# Nanobody substitutions against a DUF3572 family protein

A histidine on one of the target's helices offers a binder both a ring to rest against and a hydrogen-bonding partner. The site around it mixes small nonpolar residues, aromatics, charges and a proline-rich loop. The target is a DUF3572 family protein from Hyphomicrobiales, and the binder is a nanobody. Every structure and binding effect described here is a computational prediction, not a measurement.

Target sequence: MPIKERPAERARADDIALQALTFLAGDAERIAGFLEATGLDPSGLRDAVKRADFGAGVLAYLLSDEPLLLVFCAHASVEPATVSRAHDLLSPPVDPDSVVRRAH

Starting nanobody: QVQLQESGGGLVQAGGSLRLSCAASGTNISLNPMGWYRQAPGKQREWVAGIRSSGIIYYADFVKGRFTISRDNAKNTVFLQMNSLKPEDTAVYYCNRLPTGRFGPPAPWGKGTQVTVSS

Computed backbone of the complex, before any changes:
Amino acid sequence: MPIKERPAERARADDIALQALTFLAGDAERIAGFLEATGLDPSGLRDAVKRADFGAGVLAYLLSDEPLLLVFCAHASVEPATVSRAHDLLSPPVDPDSVVRRAH
Amino acid sequence: QVQLQESGGGLVQAGGSLRLSCAASGTNISLNPMGWYRQAPGKQREWVAGIRSSGIIYYADFVKGRFTISRDNAKNTVFLQMNSLKPEDTAVYYCNRLPTGRFGPPAPWGKGTQVTVSS
């Protein structure tokens, strides 16, 4: 049985992801860094925000850059662990039998 | 920049044990889900084990209780204890962050560590 997520917990995770995106978009250097890291251009970002897995990607970006994560956490009055929990909730379940495609 | 350095591999007799280490820099393993993967010659890389930031642990079915993933958050290091090794466990072993989908940051692979199990 998959772990049942509570709707309130998911909604909070979505809200944190939206705050993270807003934080990045509010600074030209921050949003440029995100676009570069993800391979998105500005028009691709417009389409990407509509996808269900986009929020997890935004949070993963912050979690991969701890100095930036800490600035966001101070801005949003949240703890880094809260961001990490939100990322877990928005990510697909780990599939222990899945085959990992070659990176690069 | 994320860097991952796997170590602890080697040549071991069937039934033996090895302990792999993955020293990470540029990422905080206490905040990011991490995993172990392996790739045998001529085969696709496959997932072996994972540990979420919360500490929840998952294993591939073929592990069957023989391997244990763990981490030391203070040293930013992930481990794989491998017991009861079989020749079919022969592969290069890699650690990495578990996938986030299509929009996450890139997770480049390290060089890996060779594990060779002789019969």

Numbering runs sequentially along each chain, without an antibody scheme. Substitutions are always in the binder, and each variant is compared with the parent, the best design up to that point.

## Leu31 to Glu, Asn32 to Gln and Pro105 to Ala

Together, Leu31 to Glu, Asn32 to Gln and Pro105 to Ala are predicted to be severely damaging. In the parent's CDR1, Leu31 lies against target Pro80 and Ser84, and Asn32 hydrogen-bonds to the backbone of target Leu63. Pro105 in CDR3 meets target Ala60, Tyr61 and Ser64. The variant cannot be placed reliably on the target, and no single substitution can be blamed.

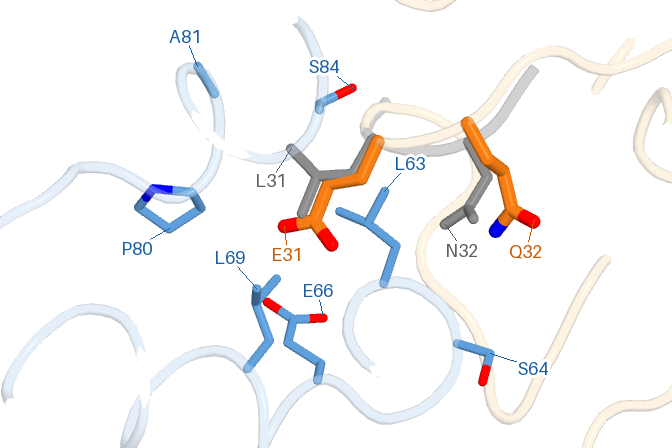
Leu31 to Glu and Asn32 to Gln, overlaid on the parent's pose near target Leu63, Pro80 and Ser84, with old side chains gray, new ones orange and target residues blue. These views use one predicted model apiece and draw its polar contacts as dashes; only those that persist from model to model count as bonds in the text.

## Arg102 to Lys

Arg102 to Lys in CDR3 is expected to leave affinity about unchanged. The binder's arginine rests against target Arg51, bringing like charges together. Lysine gives up that contact and only brushes target Asp53 and the target's own Arg102, so lost packing may offset any relief from repulsion. The parent stays.

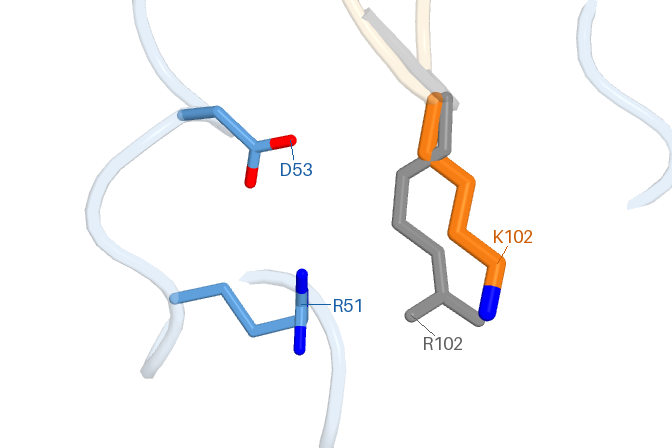
Arg102 to Lys beside target Arg51 and Asp53.

## Asn28 to Arg, Gly101 to Arg and Phe103 to Trp

The variant carrying Asn28 to Arg, Gly101 to Arg and Phe103 to Trp is inferior by the score. Arg28 gains a salt bridge with target Glu66, while Arg101 makes little contact. Trp103 keeps the phenylalanine's partners, including target Leu40 and Phe54, and hydrogen-bonds to target Asp53. However, the binder shifts, losing the hydrogen bonds from Ser53 to target Asp88 and from Thr100 to target His87. The added bulk may cost more elsewhere than it gains locally.

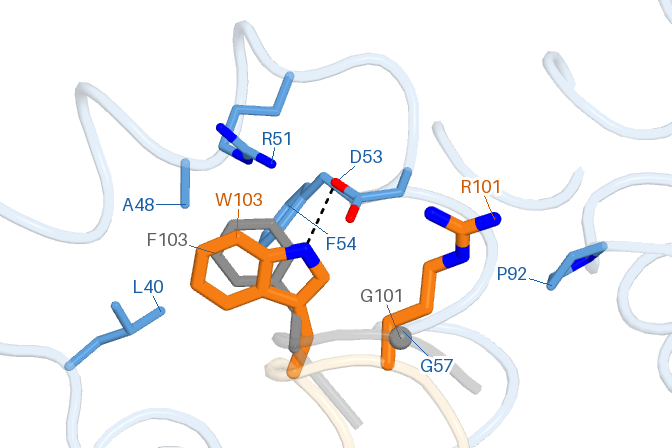
Phe103 to Trp and Gly101 to Arg among target Leu40, Arg51, Asp53 and Phe54.

## Gly101 to Glu and Phe103 to Pro

Pairing Gly101 to Glu with Phe103 to Pro is predicted to be tolerated. Where glycine made almost no contact, Glu101 lies along target Asp53, Ala56, Gly57 and Ala60 and hydrogen-bonds to target His87. Pro103 retains target Leu40 and Phe54, but binder Thr100 comes off the two alanines. The exchanges appear to balance, and neither substitution is kept.

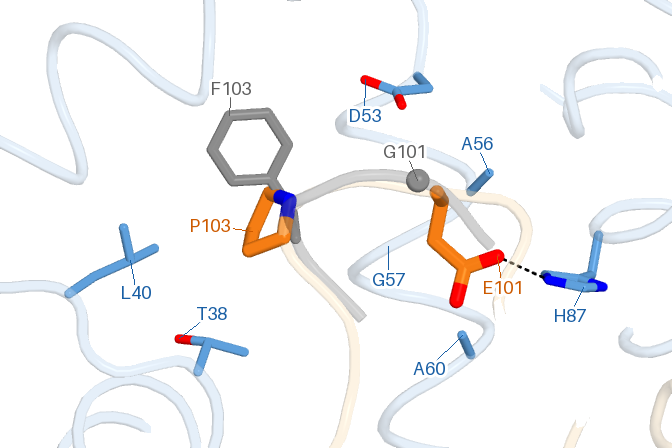
Phe103 to Pro and Gly101 to Glu with target Thr38, Leu40, Ala56 and His87.

## Asn28 to Arg and Arg102 to Thr

Asn28 to Arg with Arg102 to Thr is expected to enhance affinity, and this variant becomes the parent. Arg28 forms a salt bridge with target Glu66, which asparagine scarcely reached. Thr102 replaces the like-charge pairing with hydrogen bonds to target Arg51 and Asp53. Both changes suit the local charges, though this comparison cannot divide the credit.

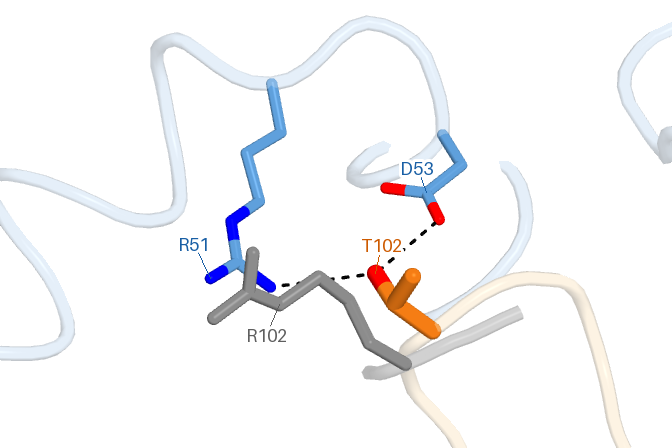
Arg102 to Thr next to target Arg51 and Asp53.

## Thr102 to Ile

By the score, Thr102 to Ile is level with the parent, and it is not adopted. Isoleucine loses the hydrogen bonds to target Arg51 and Asp53 and simply leans on that arginine. New contacts from binder Ser54 to target Asp88 and from binder Tyr58 to target Val94 may compensate.

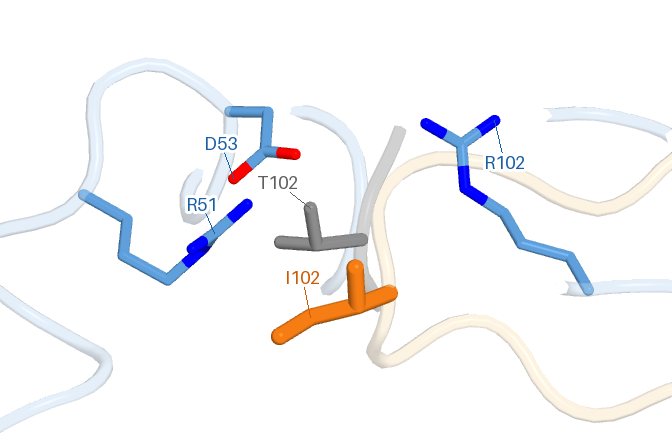
Thr102 to Ile with target Arg51, Asp53 and Arg102.

## Ser53 to Asp and Ser54 to Met

In CDR2, Ser53 to Asp plus Ser54 to Met is expected to reduce affinity sharply. The parent's Ser53 hydrogen-bonds to target Ser84, and Ser54 grazes target Asp88. No dependable pose emerges for the variant. A new carboxylate near Asp88 could be repelled, but crowding by methionine is also plausible.

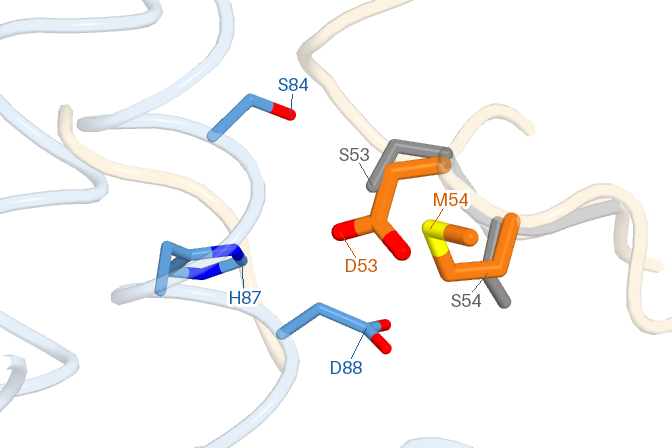
Ser53 to Asp and Ser54 to Met, overlaid on the parent's pose near target Ser84, His87 and Asp88.

## Thr102 to Ile, Gly104 to Gln and Pro105 to Phe

Combining Thr102 to Ile, Gly104 to Gln and Pro105 to Phe is predicted to be advantageous, and all three carry forward. In the parent, Pro105 contacts only target Tyr61. With the binder in a shifted pose, Phe105 spans target Ala37, Thr38, Ala60, Tyr61 and Ser64, where small side chains plausibly leave room for a ring. Ile102 trades hydrogen bonds for packing against target Arg51 and Asp53, and Gln104 makes only glancing contact. Phenylalanine has the broadest new footprint, but its effect is not isolated here.

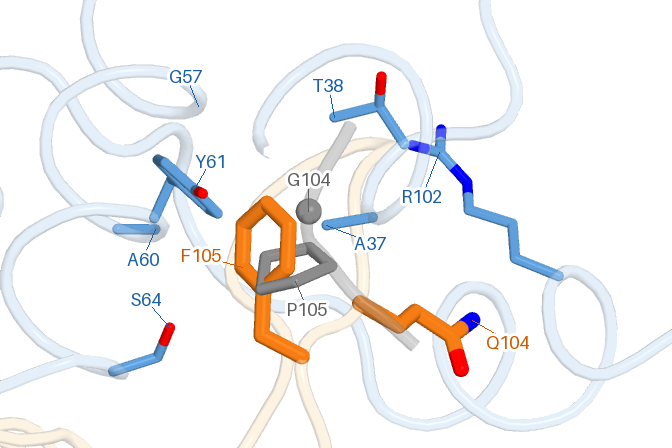
Pro105 to Phe and Gly104 to Gln with target Ala37, Thr38, Ala60, Tyr61 and Ser64.

## Leu31 to Tyr, Leu98 to Tyr and Phe105 to Val

Leu31 to Tyr, Leu98 to Tyr and Phe105 to Val give a variant far inferior by the score. Tyr31 keeps the backbone hydrogen bond to target Ser84 and reaches target Leu63 and Leu69, while Tyr98 meets target Pro96. Val105, however, retains only a faint contact with target Ala37, and binder Arg28 loses its salt bridge. These losses may outweigh whatever the tyrosines add.

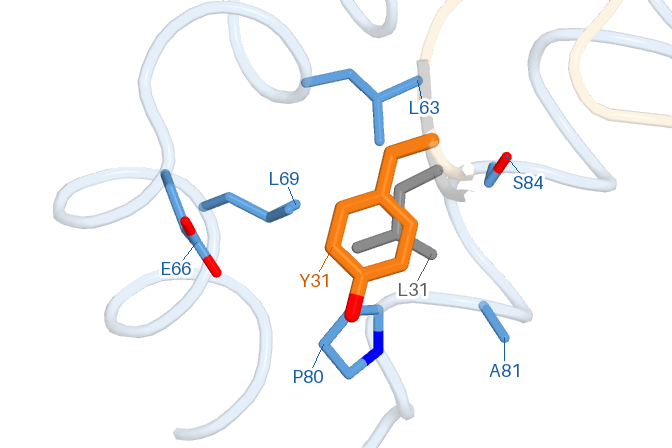
Leu31 to Tyr among target Leu63, Leu69, Pro80 and Ser84.

## Arg28 to Asn

The reversion Arg28 to Asn is predicted to be tolerated. Asparagine hardly reaches target Glu66, so the salt bridge disappears. That bridge seems to contribute little in this parent, as is common for charge pairs exposed to water. With no gain from reverting, Arg28 stays.

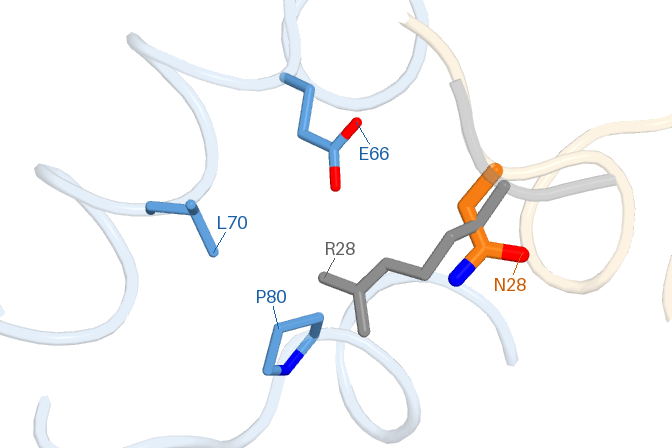
Arg28 to Asn near target Glu66, Leu70 and Pro80.

## Pro33 to Asp, Pro99 to Ala and Phe103 to Tyr

Little change in affinity is expected from Pro33 to Asp, Pro99 to Ala and Phe103 to Tyr, and the parent is retained. Asp33 loosens proline's contact with target His87, and binder Thr100 loses its hydrogen bond to that histidine. Position 99 remains peripheral, while Tyr103 holds target Thr38, Phe54 and Gly57 but releases Leu40. The contacts do not explain why these losses cost so little.

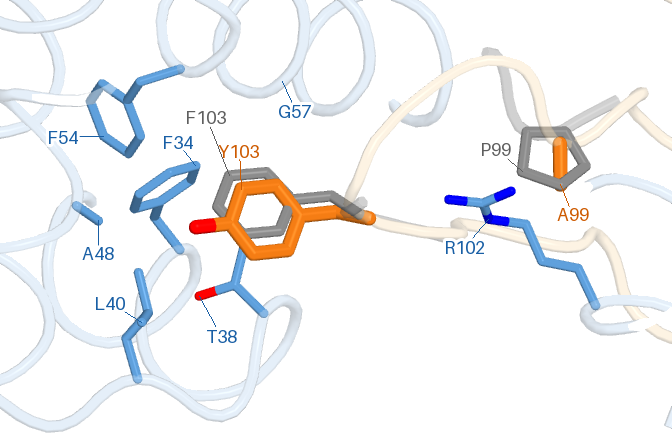
Phe103 to Tyr and Pro99 to Ala with target Thr38, Phe54, Gly57 and Arg102.

## Ile102 to Asn

Ile102 to Asn is superior by the score and enters the parent. Isoleucine only packed against target Arg51 and Asp53. Asparagine hydrogen-bonds to target Asp53 through both backbone and side chain, and also to target Arg102, while binder Thr100 settles onto target Ala56 and Ala60. Threonine also bonded to Asp53 yet only matched isoleucine in an earlier parent, so the advantage may lie in the amide linking Asp53 with Arg102, or in the altered loop around it.

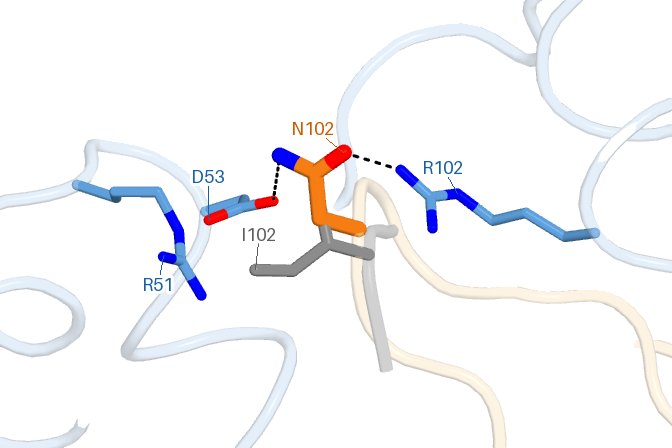
Ile102 to Asn with target Arg51, Asp53 and Arg102.

## Tyr58 to Leu and Pro99 to Ser

Tyr58 to Leu with Pro99 to Ser is expected to reduce affinity. Leu58 still touches target Val94, as tyrosine did. Ser99 loses proline's contact with target Arg102, and neighbouring Thr100 disengages from target Ala56, Ala60 and His87. A more flexible CDR3 could be responsible, although an earlier variant containing Ala99 was tolerated and Leu58 may share the blame.

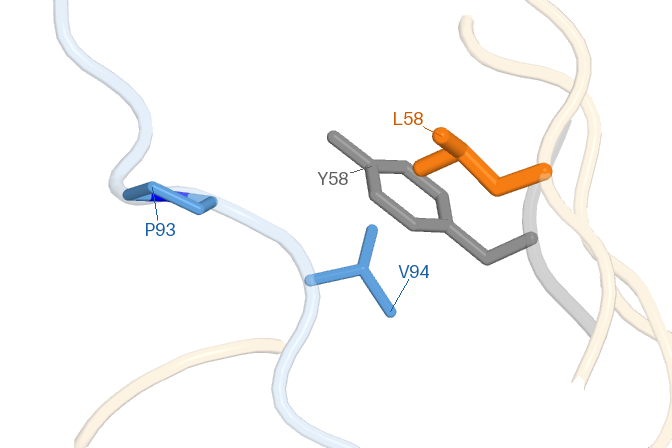
Tyr58 to Leu beside target Pro93 and Val94.

## Ser30 to Arg

Ser30 to Arg is predicted to be neutral and is not kept. Serine only skims target Ser84, and arginine adds just a light touch on target Ala81. This CDR1 position seems to lie at the rim, where the new charge finds no partner.

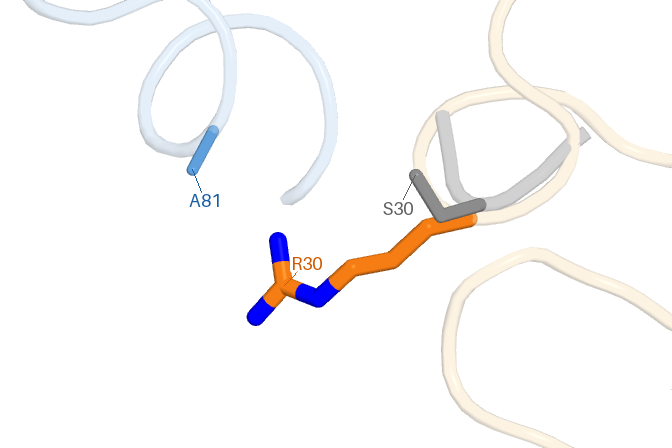
Ser30 to Arg near target Ala81.

## Thr100 to Tyr

On its own, Thr100 to Tyr is predicted to be highly damaging. Threonine fits against target Ala56 and Ala60 while hydrogen-bonding to target His87. Tyrosine rests on the histidine but loses the bond and both alanines, suggesting that its ring is too large for the space.

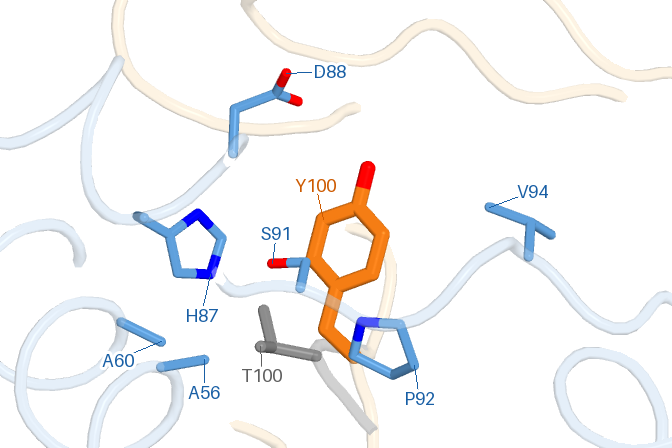
Thr100 to Tyr among target Ala56, Ala60, His87 and Ser91.

## Phe105 to Val

Phe105 to Val is expected to reduce affinity greatly. Of the patch formed by target Ala37, Thr38, Ala60, Tyr61 and Ser64, valine reaches only Ala37, and binder Thr100 also loses its packing on the target alanines. This single substitution shows that Phe105 matters to the prediction. Since valine is nonpolar too, the ring's size and shape are the likely reason.

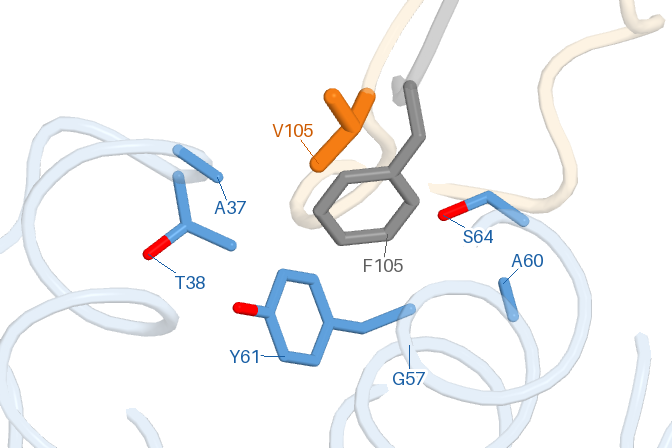
Phe105 to Val with target Ala37, Thr38, Ala60, Tyr61 and Ser64.

## Ser53 to Arg, Tyr58 to Leu and Gly101 to Glu

With Ser53 to Arg, Tyr58 to Leu and Gly101 to Glu, the design is far inferior by the score. In the parent, Ser53 bonds to target Ser84, Tyr58 lies on target Val94 and Gly101 sits near target Asp53. The variant's placement is too uncertain to read new contacts. Each altered position could contribute, though replacing Ser53 also accompanied an unreliable pose earlier.

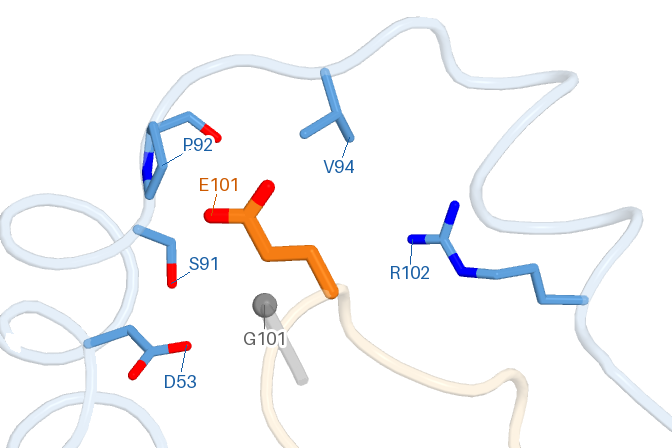
Gly101 to Glu with target Asp53, Pro92, Val94 and Arg102.

## Pro33 to Ala and Thr100 to Trp

Pro33 to Ala together with Thr100 to Trp is predicted to be very damaging. Ala33 loses proline's contact with target His87. Trp100 meets target Val94 in place of Ala56, Ala60 and His87, and binder Asn32 detaches from target Leu63. The result agrees with limited room at position 100, although Ala33 may add to the cost.

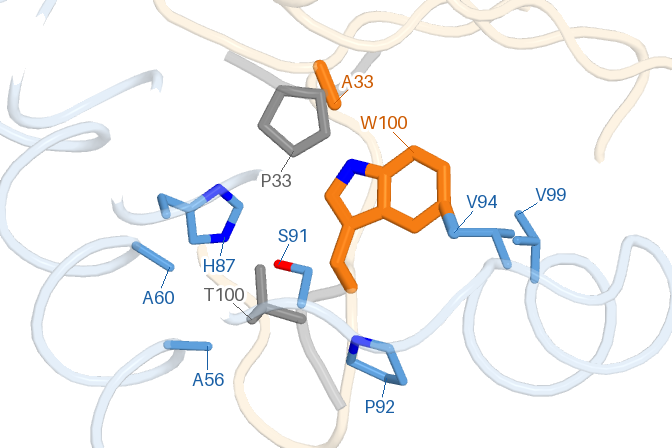
Thr100 to Trp and Pro33 to Ala with target Ala56, Ala60, His87 and Val94.

## The resulting design

The best design carries Asn28 to Arg, Arg102 to Asn, Gly104 to Gln and Pro105 to Phe. It is far superior to the start by the score, and its interface is modelled with confidence.

Final nanobody: QVQLQESGGGLVQAGGSLRLSCAASGTRISLNPMGWYRQAPGKQREWVAGIRSSGIIYYADFVKGRFTISRDNAKNTVFLQMNSLKPEDTAVYYCNRLPTGNFQFPAPWGKGTQVTVSS

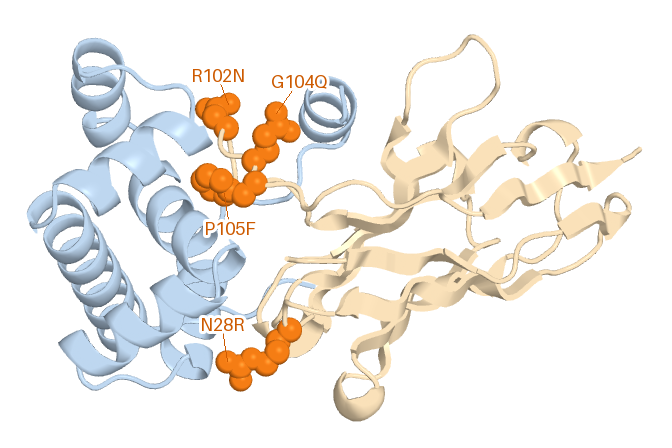
The whole final complex, with the target pale blue, the binder pale orange and side chains that differ from the start as orange spheres.

## What this target wants from a binder

The clearest predicted preferences lie in CDR3. They favor a broad aromatic ring at 105 over the patch around target Ala60 and Tyr61, and compact threonine at 100 between target Ala56, Ala60 and His87. At 102 they favor a neutral amide able to bond with target Asp53 and Arg102. Position 103 contacts target Phe54 and appears more permissive, with proline and tyrosine tolerated in combination.

Evidence elsewhere comes largely from combined substitutions. It favors keeping nonpolar Leu31 against target Pro80, polar Asn32 at the backbone of target Leu63, and small Ser53 beside target Ser84. Arginine at 28 or 30 makes little predicted difference when tested alone. The predictions argue against bulky aromatics at 100, a short side chain such as valine at 105 and, less certainly, a charge of either sign at 53.